Q: The target is CoA pyrophosphatase, with this sequence: MVVKQIRNALAAHRPHQLSVPYPDAAVLVLVTDDINPHVVLTKRASGLSTHSGQVAFPGGMKDPGDPSLEYTALREAREEISVSSDQITLCGQLSQVISKHKIRVTPFVGVIPPDLEFVPEPGELESIFTVPLRFFCETPPVRQDKVNFMGWQLLMPAWDYGQYHIWGLSALILADFLWKVEKVRVGGVVGEA

The starting binder is: EEKKFKKFASDDFDDDSQMFVIARLLMNELEERAERRGISEGTAEKMSKLIKKILKKMTNGDADPDELKALFRKLRRLLFQ

A: All structures and binding effects here are computed estimates, untested by experiment.

Q: If the starting binder acquires tryptophan in place of Phe8, methionine in place of Ala9, asparagine in place of Leu26 and lysine in place of Glu29, which way does predicted binding move?

A: Downward, with no reliable placement on the target. In the starting design, Phe8 rests on target Trp167, Leu26 on Trp152 and Val189, and Glu29 forms a salt bridge with Arg185. Lysine could repel that arginine, but no edit is isolated. The starting design remains the current lead.

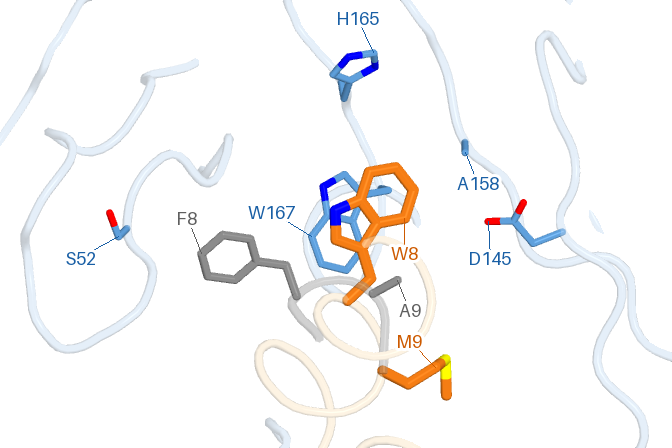
Trp8 and Met9, overlaid on the earlier pose near target Trp167 and Asp145, with old side chains gray, new ones orange and target residues blue. Dashes in these pictures mark polar contacts in a single prediction; only those that persist from model to model count as bonds in the text.

Q: Does glutamate in place of Asp14 compromise recognition?

A: Yes, predicted recognition suffers, and the pose becomes uncertain. Asp14 only grazes target Lys100 and the charge is preserved, so contacts don't explain this. The edit is dropped.

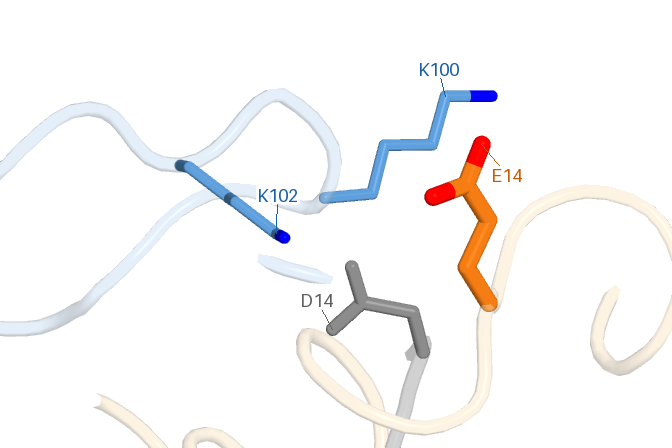
Glutamate in place of Asp14, with target Lys100 and Lys102.

Q: How does histidine in place of Arg24 compare with the current lead?

A: It outperforms it in predicted affinity and becomes the current lead. Arg24 lies against target Ser95, whereas histidine meets Val97, Leu172 and Asp176. Binder Leu25 also gains target Leu154, and binder Asn28 hydrogen-bonds to Asp176. The compact ring probably lets the second helix settle better.

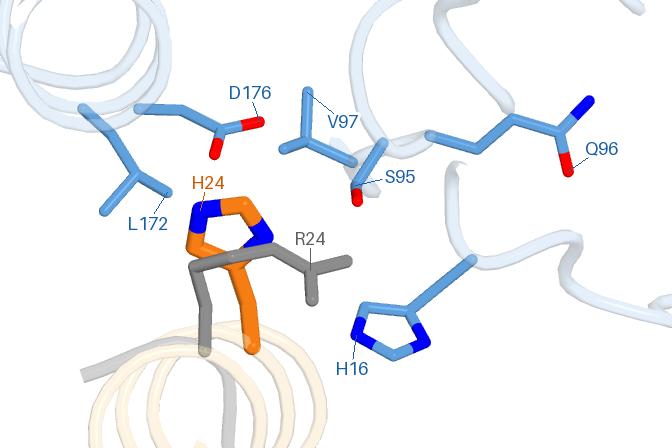
Histidine in place of Arg24, with target Ser95, Val97, Leu172 and Asp176.

Q: Would glutamate in place of Lys3 change binding?

A: Essentially no, by prediction. Neither side chain makes lasting contact with the target, which probably explains why reversing the charge matters little. Lys3 stays.

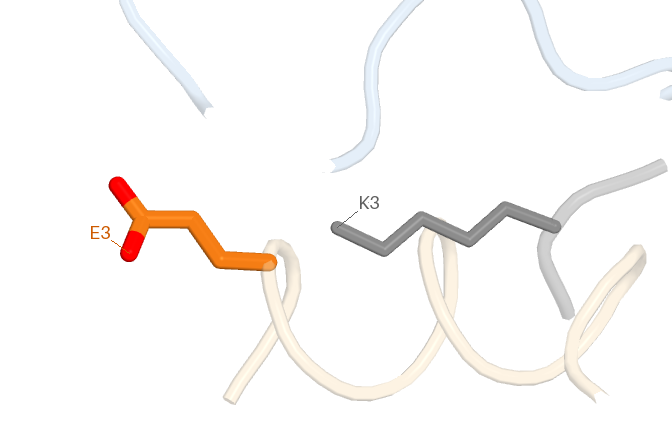
Glutamate in place of Lys3, with the old binder overlaid on the new pose and no target residue nearby.

Q: Would aspartate in place of Phe5, tryptophan in place of Phe20, glutamine in place of Met27 and lysine in place of Phe80 mature affinity?

A: No, predicted affinity stays flat. Position 5 loses target Asp145. Trp20 keeps target Val20 and Ile98 while trading Tyr22 for Leu18, and Gln27 adds a hydrogen bond to His16. Lys80 exchanges packing on target Trp152, Val189 and Gly191 for a salt bridge with Glu192. Gains may offset losses, and none of the edits is kept.

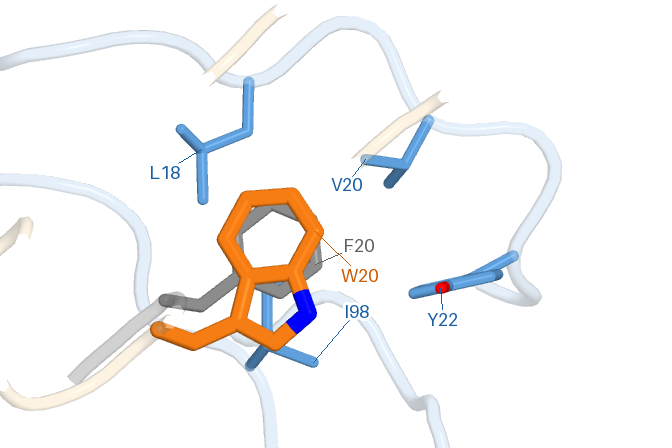
Tryptophan in place of Phe20, with target Leu18, Val20, Tyr22 and Ile98.

Q: Where does binding go with tyrosine in place of Phe20, threonine in place of Val21, phenylalanine in place of Leu26 and leucine in place of Phe72?

A: Sharply downward in the prediction, without a dependable pose, so all are discarded. In the current lead, Phe20 and Val21 cover largely nonpolar target residues, including Ile98, Met156 and Leu172, where new hydroxyls may be unwelcome. Leu26 and Phe72 both meet target Trp152, so their changed shapes could also contribute.

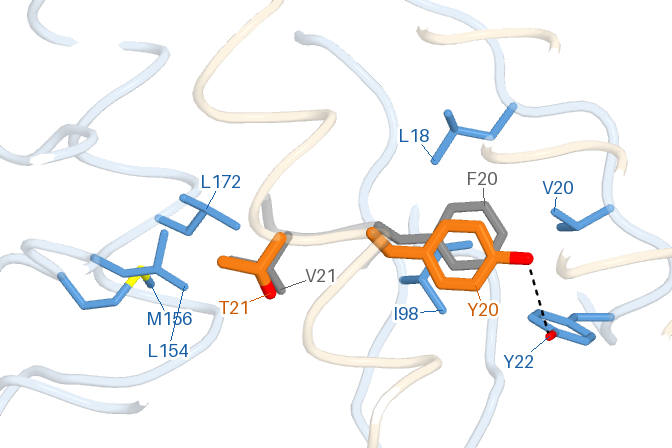
Tyr20 and Thr21, with target Val20, Ile98, Met156 and Leu172.

Q: Does proline in place of Arg76 compromise recognition?

A: No, predicted recognition improves, and this becomes the current lead. Proline gives up a hydrogen bond to the backbone of target Gly151 but still packs against Trp152. Binder Lys52 gains a hydrogen bond to target His16 and binder Thr59 reaches Tyr22, while binder Leu26 loses its packing on Val189 and Asn28 its bond to Asp176. Proline often disturbs helices, but here it may adjust the fourth helix so that the third engages better.

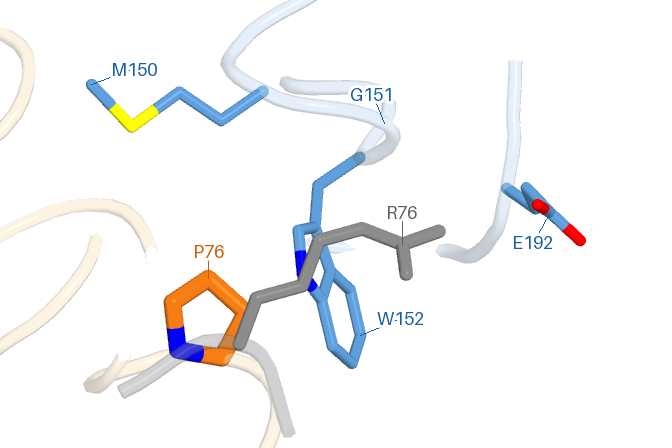
Proline in place of Arg76, with target Gly151 and Trp152.

Q: How does aspartate in place of Leu55 compare?

A: It falls far short in predicted affinity, with no trustworthy pose, and is dropped. Leu55 only brushes target Leu18, so the likelier cause is a charge disrupting the binder's own helix packing.

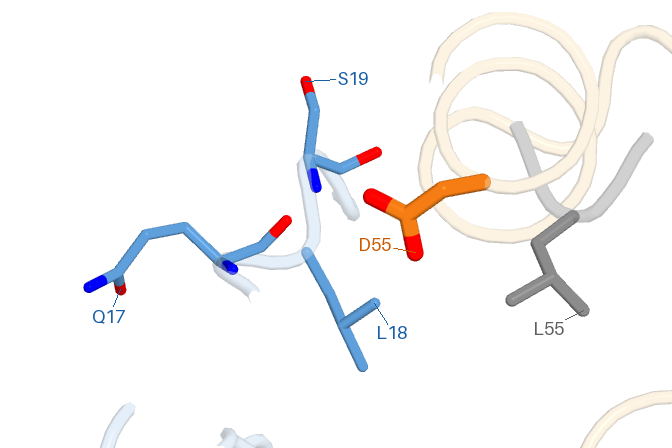
Aspartate in place of Leu55, overlaid on the earlier pose beside target Gln17, Leu18 and Ser19.

Q: Would leucine in place of Ile22 make the binder hold any differently?

A: Predicted strength is essentially unchanged, though the pose shifts. Leucine keeps target Phe149 and Leu154 and adds Trp152. Binder Gln18 and Leu25 gain contacts, while Phe20 loses target Val20 and Phe72 loses Phe149. Either hydrophobic shape seems acceptable, and Ile22 stays.

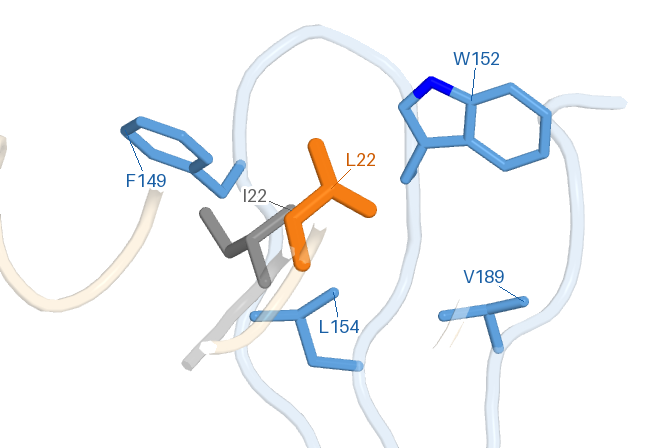
Leucine in place of Ile22, with target Phe149, Trp152 and Leu154.

Q: Do tyrosine in place of Glu35, glycine in place of Leu55, threonine in place of Lys56 and valine in place of Phe72 mature affinity?

A: No, predicted affinity erodes severely, leaving the pose unresolved. Tyrosine cannot keep Glu35's salt bridge with target Lys183, valine offers less surface than Phe72 to target Phe149 and Met150, and glycine may loosen the third helix. Blame cannot be apportioned, and the set is dropped.

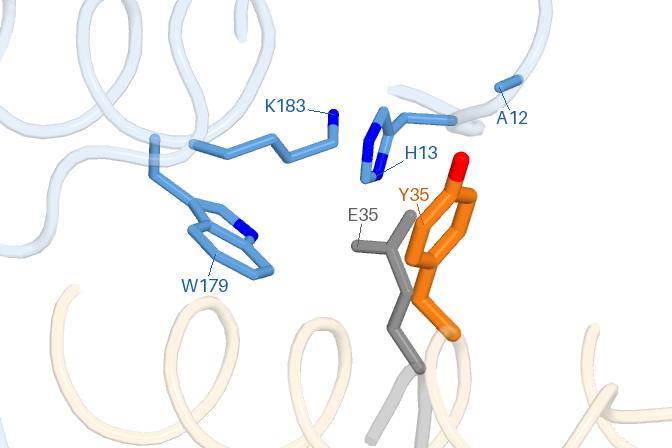
Tyrosine in place of Glu35, with target Trp179 and Lys183.

Q: Which way does binding move with glutamine in place of Ala9?

A: Probably nowhere; the prediction stays flat. The pose shifts and position 9 loses target Asn148, suggesting that this contact is dispensable. Ala9 stays.

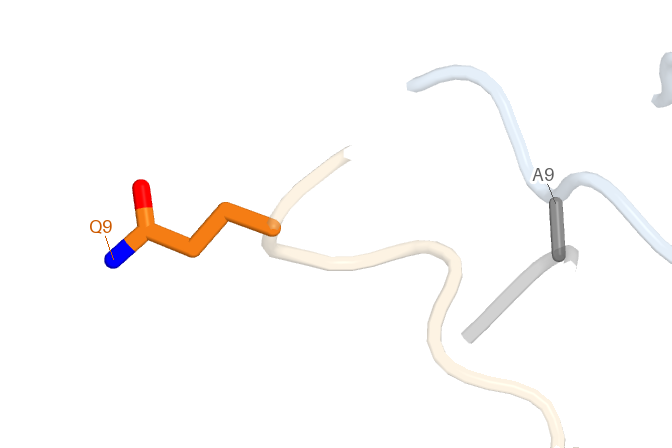
Glutamine in place of Ala9, with the old binder overlaid on the new pose and no target residue nearby.

Q: Is recognition compromised by phenylalanine in place of each of Leu55, Thr59 and Pro76, plus isoleucine in place of Lys69?

A: Yes, heavily in the prediction, and no convincing pose emerges. In the current lead, Thr59 fits against target Val20, Pro21 and Tyr22, Lys69 against Met150 and Pro76 against Trp152. The added rings may crowd the interface or the binder's core. None is carried forward.

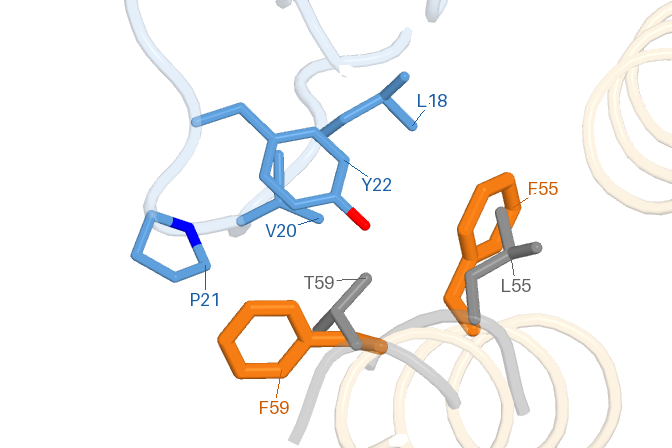
Phe55 and Phe59, with target Leu18, Val20, Pro21 and Tyr22.

Q: How does a variant compare that has proline in place of Glu1, isoleucine in place of Leu26, leucine in place of Glu29 and alanine in place of Arg77?

A: It outperforms the current lead in predicted affinity and replaces it. Leu29 gives up the salt bridge with target Arg185 but still packs on Val189, a natural partner for a nonpolar side chain. Ile26 only skims Val189, and positions 1 and 77 make no steady contact. The pose shifts, bringing binder Phe72 and Leu75 onto target Trp152. That packing may explain the gain, though no single edit can be credited.

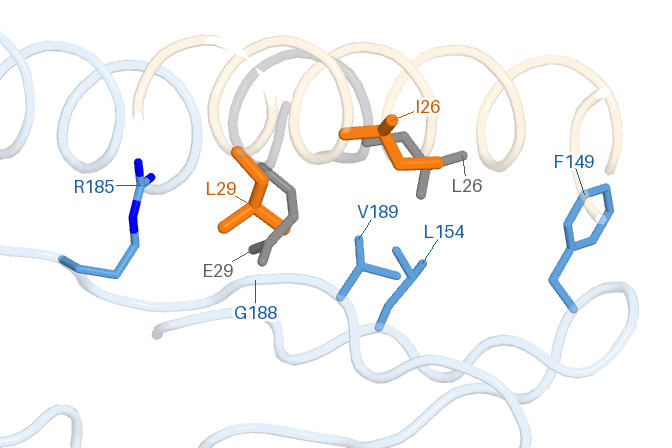
Leu29 and Ile26, with target Phe149, Leu154, Arg185 and Val189.

Q: Would aspartate in place of Leu55 alter binding in this design?

A: Yes, predicted binding is much weaker, again without a settled pose. Leu55 still has only glancing contact with target Leu18, which supports a role within the binder's fold. Leucine stays.

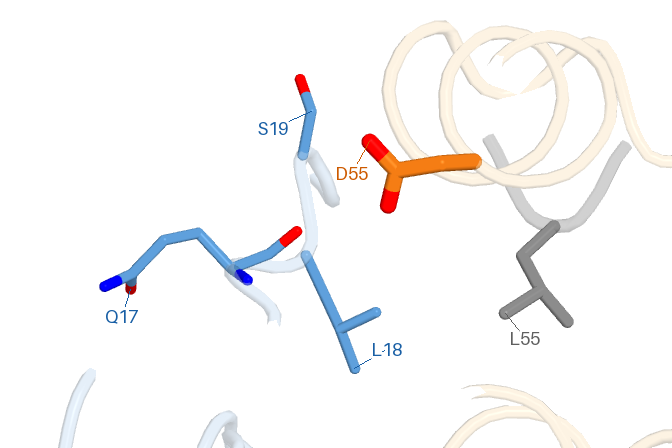
Aspartate in place of Leu55, overlaid on the earlier pose near target Gln17, Leu18 and Ser19.

Q: Would lysine in place of Glu35, proline in place of Glu45, asparagine in place of Phe72 and glutamine in place of Leu79 mature affinity?

A: No, predicted affinity drops steeply, and the binder cannot be placed reliably. Lys35 may repel target Lys183, proline may strain the third helix, and polar residues replace Phe72 and Leu79, which both cover target Trp152. Any of these could contribute, and all are dropped.

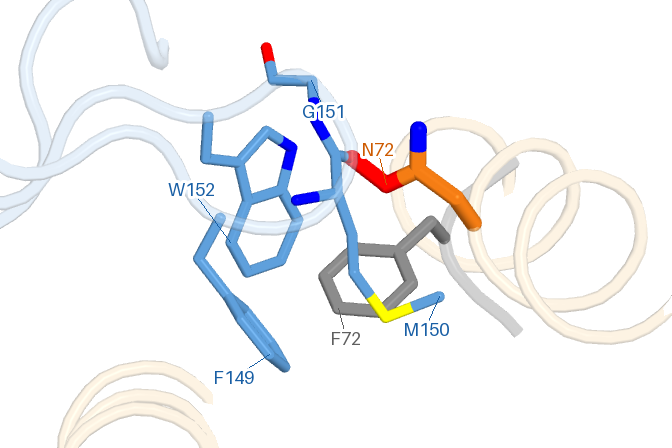
Asparagine in place of Phe72, with target Phe149, Met150 and Trp152.

Q: Which direction does binding take with methionine in place of Ala23?

A: Far downward, by prediction, so Ala23 stays. Neither residue steadily touches the target, yet the pose shifts. Binder Leu55 gains target Leu18, but Lys52 loses His16 and Leu18, and Lys56 loses Ser19. The larger side chain probably displaces the third helix.

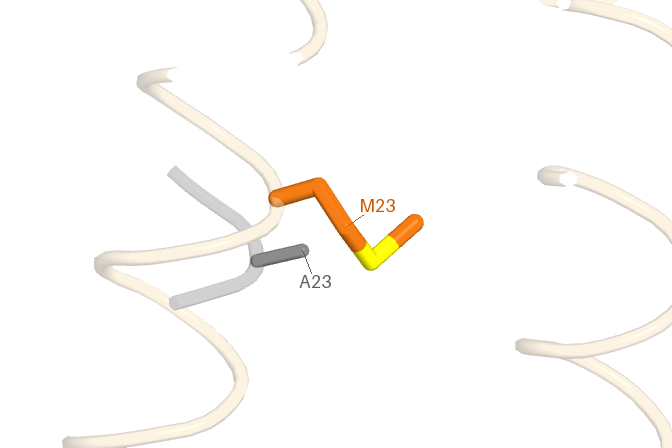
Methionine in place of Ala23, with no target residue close enough to show.

Q: Which design is best overall?

A: The one carrying Pro1, His24, Ile26, Leu29, Pro76 and Ala77, predicted with a confident interface to bind far better than the start: PEKKFKKFASDDFDDDSQMFVIAHLIMNLLEERAERRGISEGTAEKMSKLIKKILKKMTNGDADPDELKALFRKLPALLFQ

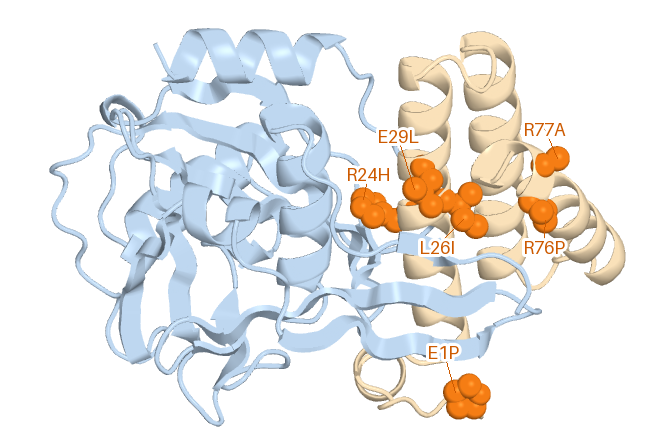
The final complex, with the target pale blue, the binder pale orange and side chains that differ from the start as orange spheres.

Q: What does this target want from a binder?

A: The predictions favor a largely hydrophobic second helix: Phe20 against target Val20, Tyr22 and Ile98, Val21 and Leu25 against Leu172, isoleucine or leucine at 22 against Phe149 and Leu154, and Leu29 against Val189. Histidine beats arginine at 24, beside target Val97 and Asp176. On the fourth helix, Phe72, Leu75, Pro76, Leu79 and Phe80 surround target Trp152. The best design also pairs binder Asp12, Asp16, Glu32 and Glu35 with target Lys100, Lys102, Arg185 and Lys183, respectively.

The predictions argue against enlarging binder Ala23, putting aspartate at 55 or lengthening Asp14, although these residues have little or no target contact. Replacing Phe72 or Glu35 also looks risky, but that evidence comes only from combined edits.